User: The target is the iron-only hydrogenase system regulator from Atopobiaceae.

Target sequence: METRVAVLGIIVEDPDSVAHLNEVLHENAGIIIGRMGIPYPKRRMNIISVAVDAPQDAIAALAGRIGAIPGVSVRAAYSK

Starting nanobody, numbered sequentially along the chain: EVQLVESGGGVVQPGGSLRLSCAASGFFDSIVDSYWYRQAAGIERELIASILSDGSTRYVDSVKGRFTISRDNSENTMYLQMNSLRAEDTGLYYCTAEAERRFGPIQIIRNYWGQGTLVTVSS

This is the structural model for those sequences.
């Protein structure tokens, strides 16, 4: 199956959800190229981007799991 | 650039033990989470053990109680102690690690992989 590259843009507004997000990322470490995290205390949020390389279904599944976490929003930007 | 070098693979009899090492070198502020994967011929890589930045560890059921992941942060080296080895443990073992750089409040983490070390369990 062909893989794609994507960037998941993640906003965490509930600090109690950080542990759950980290757990999901750990479970998917094999498809993650890297990530960037920026705490933004002015608006009480954490800004995270995660670069992935995986089959489309795996990327969609990861994004779905992240988006299901309370206080966490996510969008994916795909390569062509 | 960061390099991960695995060592310690070899041929061992069933019931035997091996200790794998994974040394990280290069330009990074710290190692965050580290993992061991294995791959048998013709099969997808399988995550088998994790050691997280807080020191907590996790294992796939097939290796629980037999394998132990550990880390020496002073040497940037992690280990996989493999006891009670079985024929089904045969495969190519890869270490992976998350290398972190910090720029003020910004955290950047990149994932690196070693080239693998072969473990063969045969009578």
């Amino acid at each position: 199956m062909e893989t794609r590259v994507a960037v998941l843009g993640i906003i965490v507004e509930d600090p109690d959800s950080v542990a759950h997000l980290n757990e999901v990322l750990h479970e998917n470490a094999g498809i993650i190229i890297g990530r960037m995290g920026i705490p933004y205390p002015k608006r009480r949020m954490n800004i995270i981007s995660v670069a992935v390389d995986a089959p489309q279904d795996a990327i969609a599944a990861l994004a779905g799991r992240i988006g299901a976490i309370p206080g966490v929003s996510v969008r994916a930007a795909y390569s062509k | 650039e960061v390099q991960l070098v695995e060592s310690g693979g070899g041929v061992v009899q069933p019931g035997g033990s091996l200790r794998l090492s994974c040394a990280a070198s290069g330009f990074f502020d710290s190692i965050v989470d580290s993992y061991w994967y294995r791959q048998a011929a013709g099969i997808e890589r399988e995550l088998i053990a994790s050691i997280l930045s807080d020191g907590s560890t996790r294992y796939v059921d097939s290796v629980k109680g037999r394998f132990t992941i550990s880390r020496d942060n002073s040497e940037n080296t992690m280990y996989l102690q493999m006891n009670s080895l079985r024929a089904e443990d045969t495969g190519l073992y890869y270490c992976t690690a998350e290398a972190e750089r910090r720029f003020g409040p910004i955290q950047i983490i990149r994932n690196y992989w070693g080239q693998g070390t072969l473990v063969t369990v045969s009578s």

All binding effects are predictions from scoring computer-modelled interfaces, so neither structures nor outcomes are measured.

What happens with tryptophan in place of the binder's Glu98 and leucine in place of Ile109? Glu98 forms a salt bridge with target Arg35, while Ile109 lies against that arginine and pairs with its backbone.

Model: Predicted binding is weaker, so the starting design remains the incumbent. The variant has no reliable modelled placement, but tryptophan cannot supply the charge that pairs with target Arg35, which may contribute.

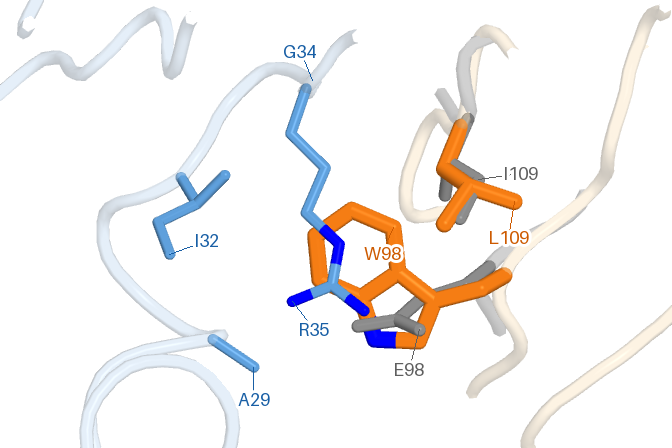
Trp98 and Leu109 near target Ala29, Ile32 and Arg35, with old side chains gray, new ones orange and target residues blue. Throughout, dashed lines are the polar contacts of just the one model drawn; a bond that most other predictions lack is treated as absent in the text.

User: What about asparagine in place of Arg58 and arginine in place of Asn111? Arg58 makes a salt bridge with target Glu23, and Asn111 touches target Ile32 and Ile33 and hydrogen-bonds to their backbones.

Model: This variant is far inferior by the score, and its position on the target is uncertain. Losing a charge pair and crowding the target's backbone are both plausible causes.

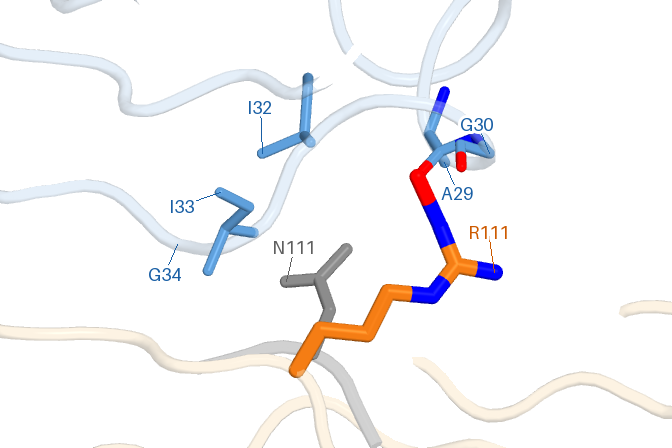
Arginine in place of Asn111, beside target Ala29, Ile32 and Ile33.

User: And arginine in place of Leu52, with leucine in place of Ile106? Leu52 rests on target His26, and Ile106 on target Met36 and Ile38.

Model: Predicted binding is much stronger, and the variant becomes the incumbent. Arg52, in CDR2, touches both Glu23 and His26 on the target's helix, while Leu106, in CDR3, keeps the same hydrophobic partners. Binder Asp33 and Ser50 now meet target His26, and binder Arg58 adds a salt bridge to target Glu27. A long, positive side chain probably suits this acidic helix, though either mutation could contribute.

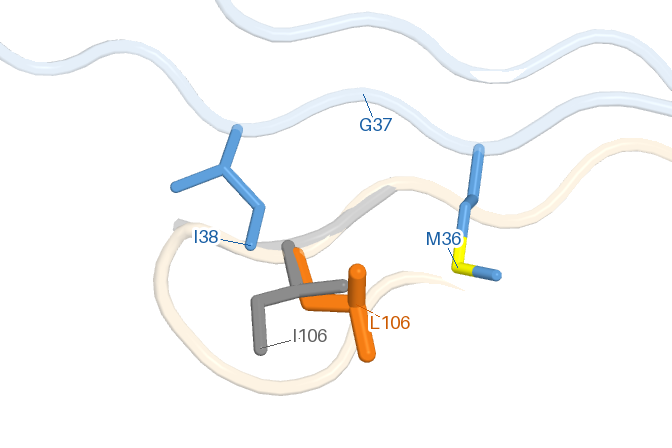
Leucine in place of Ile106, beside target Met36, Gly37 and Ile38.

User: Suppose glutamate goes in place of Gln107 and glutamine in place of Asn111. Gln107 pairs backbones with target Gly37. Asn111 now hydrogen-bonds to the target backbone at Ala29, Ile32 and Ile33, and nestles against both isoleucines.

Model: That is expected to hurt. Both positions keep their backbone pairing, but Gln111 loses the other contacts asparagine makes. Its extra methylene probably carries the amide past its partners.

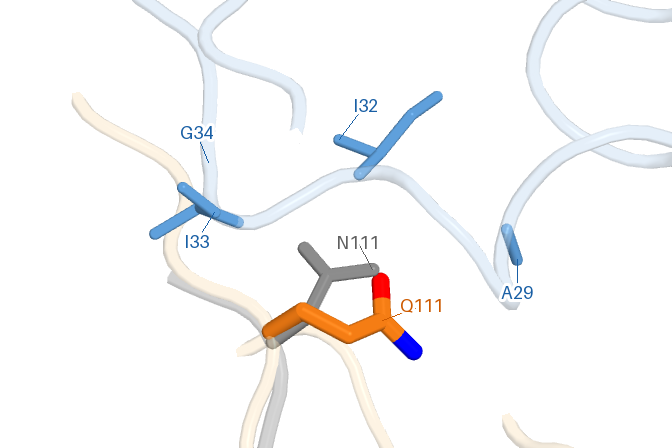
Glutamine in place of Asn111, near target Ala29, Ile32 and Ile33.

User: How does serine in place of Arg58 fare with leucine in place of Ile109? Arg58 bridges to target Glu23 and Glu27, and Ile109 runs alongside target Arg35.

Model: The pair is predicted to be strongly deleterious. Ser58 makes no lasting contact. Leu109 keeps isoleucine's contacts, yet binder Glu98 loses its salt bridge to target Arg35. The missing charge pairs at both sites likely account for the drop.

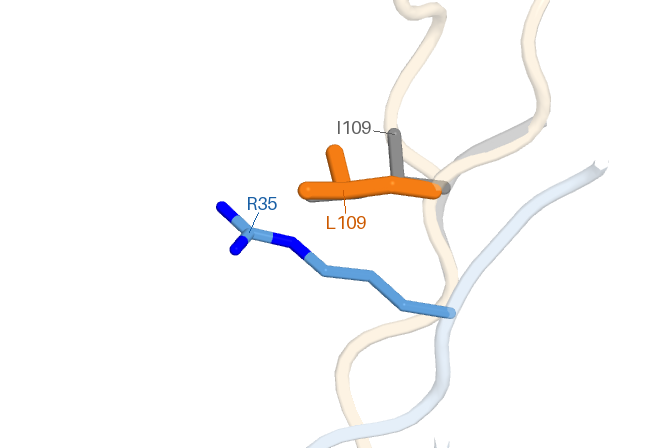
Leucine in place of Ile109, next to target Arg35.

User: What of histidine in place of Ile109 and valine in place of Arg110? Ile109 contacts target Arg35, whereas Arg110 only grazes target Ile33 and Gly34.

Model: By the score, this is inferior to the incumbent. His109 keeps the contacts with target Arg35 and adds a hydrogen bond, and Val110 stays peripheral. However, binder Pro105 no longer rests on target Pro39, nor binder Asn111 on target Ile32 and Ile33. CDR3 may shift, giving up more than the new bond returns.

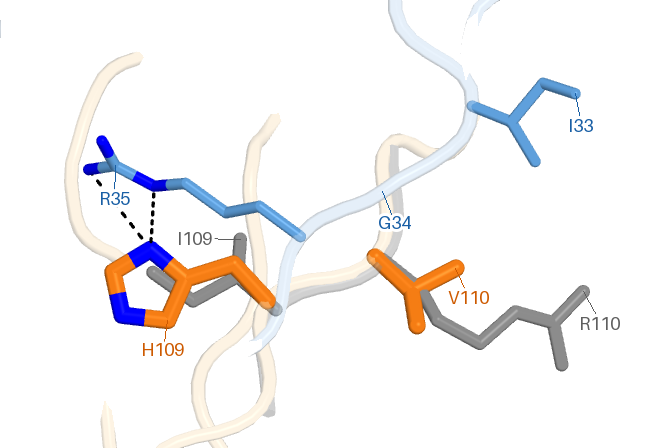
Histidine in place of Ile109 and valine in place of Arg110, along target Ile33, Gly34 and Arg35.

User: Consider proline in place of Tyr35 and asparagine in place of Arg52. Tyr35, in CDR1, hydrogen-bonds to target His26 and lies against it and Ala29. Arg52 touches target Glu23 and His26.

Model: Predicted binding is far weaker. Pro35 only brushes target Ala29, and Asn52 finds no stable partner. Target His26 gains contacts with binder Arg58 but loses some with binder Asp33 and Ser50. Shortening both side chains probably leaves the helix poorly covered.

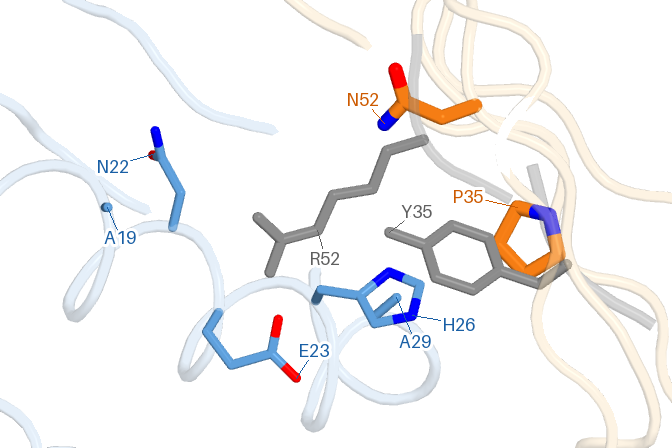
Proline in place of Tyr35 and asparagine in place of Arg52, near target Glu23, His26 and Ala29.

User: What if proline in place of Tyr35 comes with asparagine in place of Asp33? Both old residues touch and hydrogen-bond to target His26, and Tyr35 also meets target Ala29.

Model: This combination is predicted to be beneficial, and both mutations join the incumbent. Asn33 lies against target His26 and bonds to its backbone, while Pro35 hardly reaches target Ala29. Binder Glu98 gains a hydrogen bond to that histidine and contact with that alanine, and binder Arg52 forms a salt bridge with target Glu23. In exchange, binder Ser50 leaves target His26, and binder Arg58 loses its bridge to target Glu27.

Removing the tyrosine ring may let Glu98 approach the helix. Since proline is tolerated here, the previous variant's drop may owe much to losing Arg52.

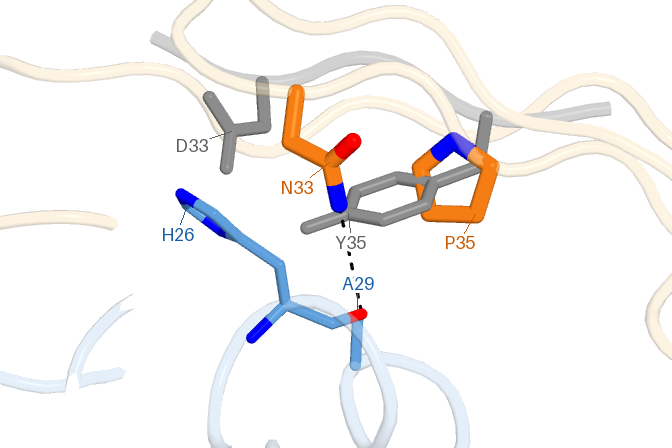
Asparagine in place of Asp33 and proline in place of Tyr35, beside target His26 and Ala29.

User: How about aspartate in place of Leu106 and glycine in place of Asn111? Leu106 covers target Met36 and Ile38, and Asn111 bonds to the target backbone at Ala29, Ile32 and Ile33.

Model: They are expected to hurt badly, and no dependable arrangement of the complex emerges. Aspartate would put a charge on a hydrophobic patch, and glycine has no side chain for hydrogen bonding, so either could be responsible.

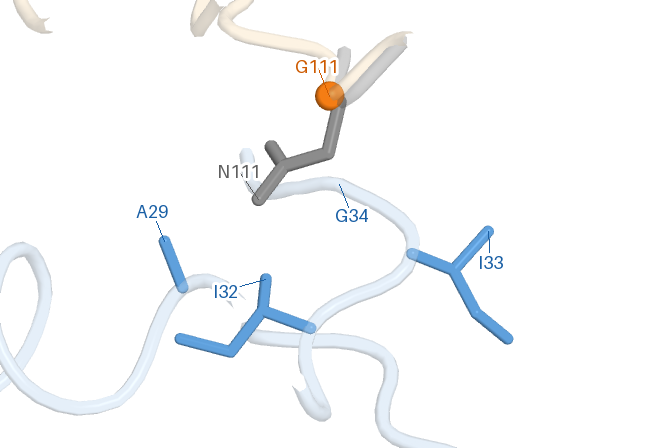
Glycine in place of Asn111, overlaid on the incumbent's pose near target Ala29, Ile32 and Ile33.

User: And histidine in place of Arg58, with threonine in place of Ile109? The old residues engage target Glu23 by a salt bridge and target Arg35 by packing and backbone pairing, respectively.

Model: The variant is predicted to be very harmful. His58 scarcely reaches target Glu23, while Thr109 retains both kinds of contact. The lost salt bridge is the visible suspect, since histidine is shorter and mostly uncharged, though threonine also offers less hydrophobic surface.

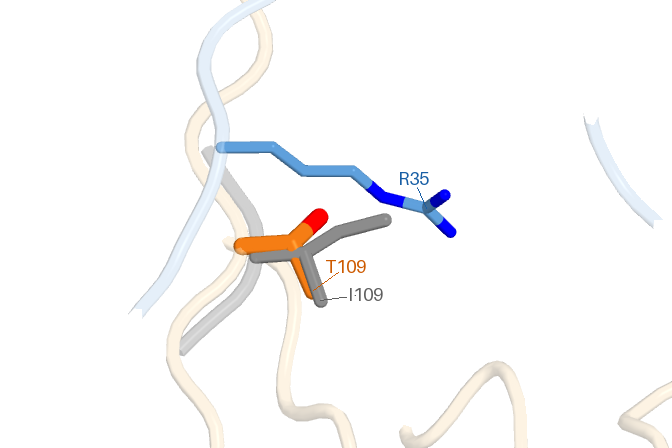
Threonine in place of Ile109, next to target Arg35.

User: At those positions, facing the same target Glu23 and Arg35, what about isoleucine in place of Arg58 and leucine in place of Ile109?

Model: Predicted binding is again much weaker. Leu109 preserves the local contacts, but Ile58 merely skims target His26. Binder Arg52 also loses its bridge to target Glu23, and binder Glu98 lets go of target His26 and Ala29, suggesting that the helix contacts depend on one another.

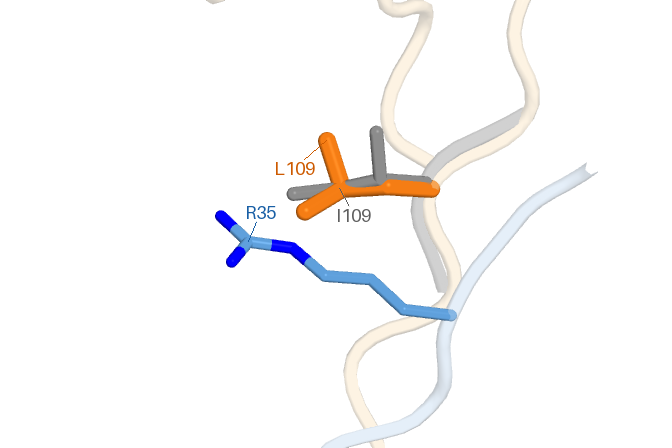
Leucine in place of Ile109, alongside target Arg35.

User: What follows from restoring aspartate in place of Asn33 and leucine in place of Arg52? Both current residues touch target His26, with Asn33 bonding to its backbone and Arg52 also bridging to target Glu23.

Model: The result is far inferior by the score. Asp33 hydrogen-bonds to target His26, but Leu52 has no persistent contact. Binder Glu98 loses its helix contacts, and binder Pro105 leaves target Pro39. Making the binder more negative beside an acidic helix is probably unfavorable.

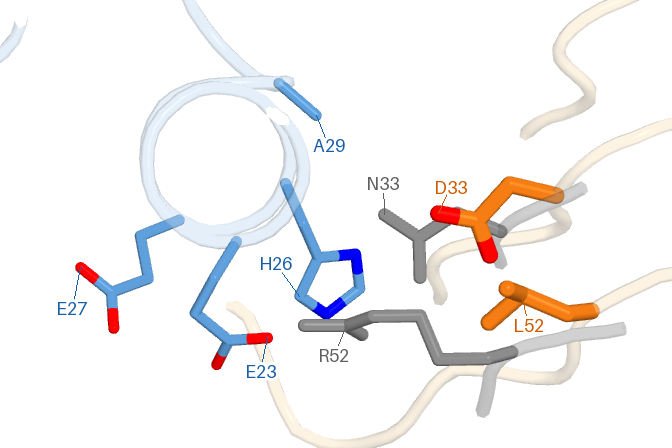
Aspartate in place of Asn33 and leucine in place of Arg52, near target Glu23, His26 and Glu27.

User: Take leucine in place of Asn33 and isoleucine in place of Gln107. The old residues hydrogen-bond to the target backbone at His26 and Gly37, respectively.

Model: These mutations are predicted to be highly deleterious. Ile107 keeps the backbone pairing, and Leu33 touches target His26 without the hydrogen bond. Binder Glu98 again comes off the helix, and binder Pro105 off target Pro39. Asparagine's bond may help position its neighbors, although the effect of Ile107 cannot be separated.

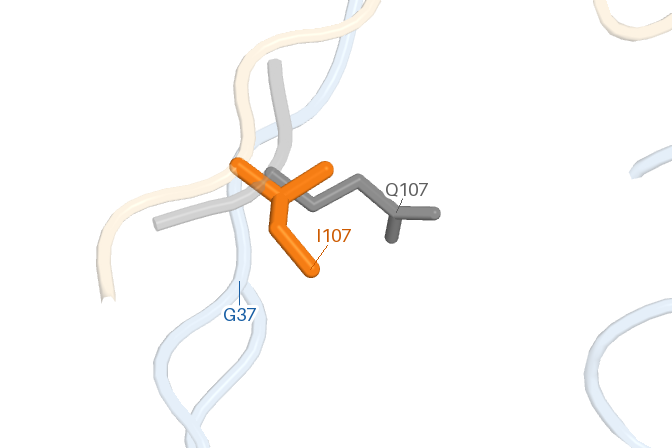
Isoleucine in place of Gln107, beside target Gly37.

User: What does tyrosine do in place of both Asn33, which contacts target His26, and Arg58, which pairs with target Glu23?

Model: It is expected to hurt. Tyr33 lies against target His26 and Ala29 but lacks the backbone bond, and Tyr58 has no consistent partner. Binder Tyr37 and Trp113 stop packing against target Gly30, as does binder Glu98 against target Ala29. The new ring contact apparently fails to offset these losses and the missing salt bridge.

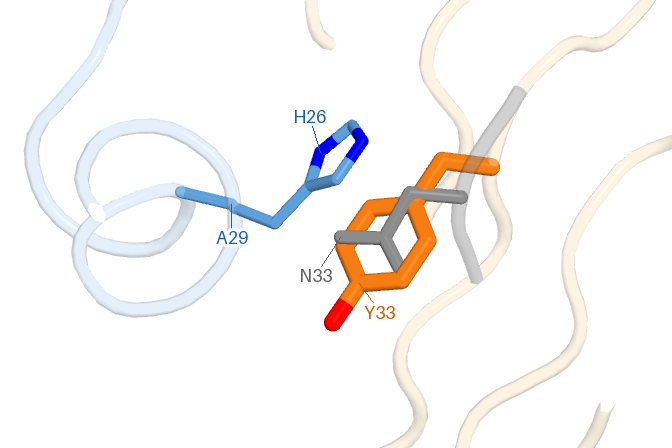
Tyrosine in place of Asn33, beside target His26 and Ala29.

User: And aspartate in place of both Ile108 and Ile109? Ile108 lightly touches target Arg35 and Met36, while Ile109 packs and pairs backbones with that arginine.

Model: Predicted binding is far weaker, with no trustworthy geometry to explain it. Despite the positive arginine nearby, adjacent aspartates may destabilize the extended conformation that isoleucine favors.

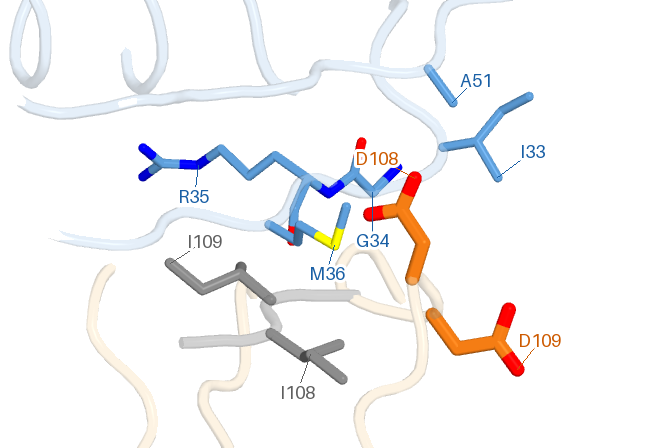
Aspartates in place of Ile108 and Ile109, overlaid on the incumbent's pose near target Gly34, Arg35 and Met36.

User: What about glycine in place of Asn33 and lysine in place of Arg58? Their present partners are target His26 and Glu23, respectively.

Model: This pair is predicted to be very harmful. Gly33 makes only glancing contact with target His26, which now meets binder Pro35 and Ser50. Lys58 bridges to target Glu23 and Glu27, but binder Arg52 loses its own bridge, and binder Glu98 loses target Ala29 and Arg35. Keeping the positive charge seems insufficient when the surrounding contacts rearrange.

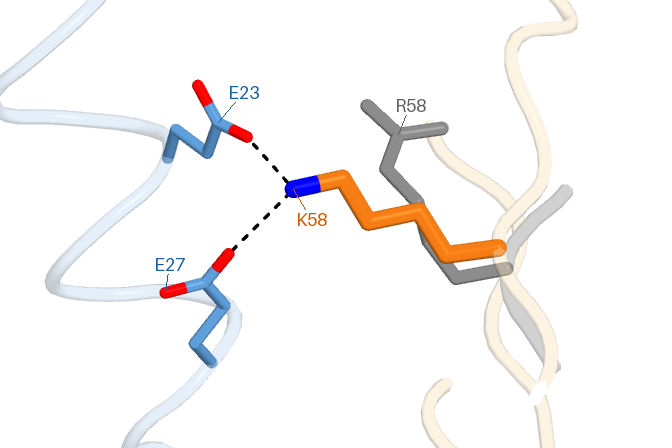
Lysine in place of Arg58, near target Glu23 and Glu27.

User: Which design is best overall, and what does this target want from a binder?

Model: The best carries Asn33, Pro35, Arg52 and Leu106, and its predicted binding is much stronger than that of the starting design.

Its sequence: EVQLVESGGGVVQPGGSLRLSCAASGFFDSIVNSPWYRQAAGIERELIASIRSDGSTRYVDSVKGRFTISRDNSENTMYLQMNSLRAEDTGLYYCTAEAERRFGPLQIIRNYWGQGTLVTVSS

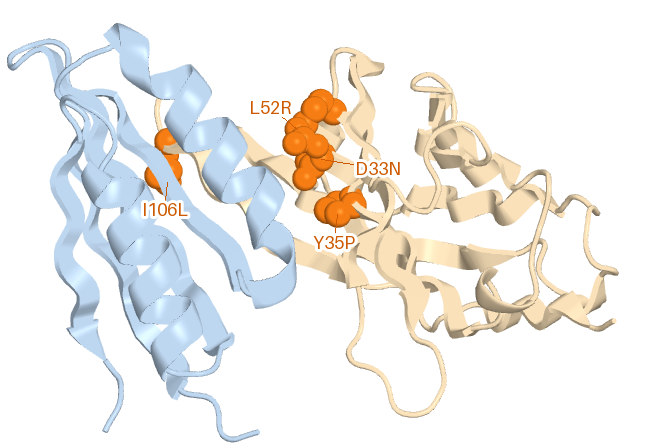
The whole final complex, with the target pale blue, the binder pale orange and side chains that differ from the start as orange spheres.

The predictions favor a binder that engages both the target's helix and its neighboring strand. At the helix, they favor arginines at binder positions 52 and 58 for target Glu23, and asparagine at 33 for target His26, accompanied by proline at 35. Framework Tyr37 and Trp113 cover target Gly30, while binder Glu98 links the helix to target Arg35.

Along the strand, they favor backbone pairing through binder positions 107, 109 and 111. Hydrophobic Pro105, Leu106 and Ile109 lie over target Pro39, Met36, Ile38 and Arg35, and the short amide of binder Asn111 fits the target backbone.

They disfavor replacing either arginine, introducing acidic residues at binder positions 106 to 109, and lengthening or removing the side chain at 111. Because every variant changes two residues, these preferences for individual positions remain inferences.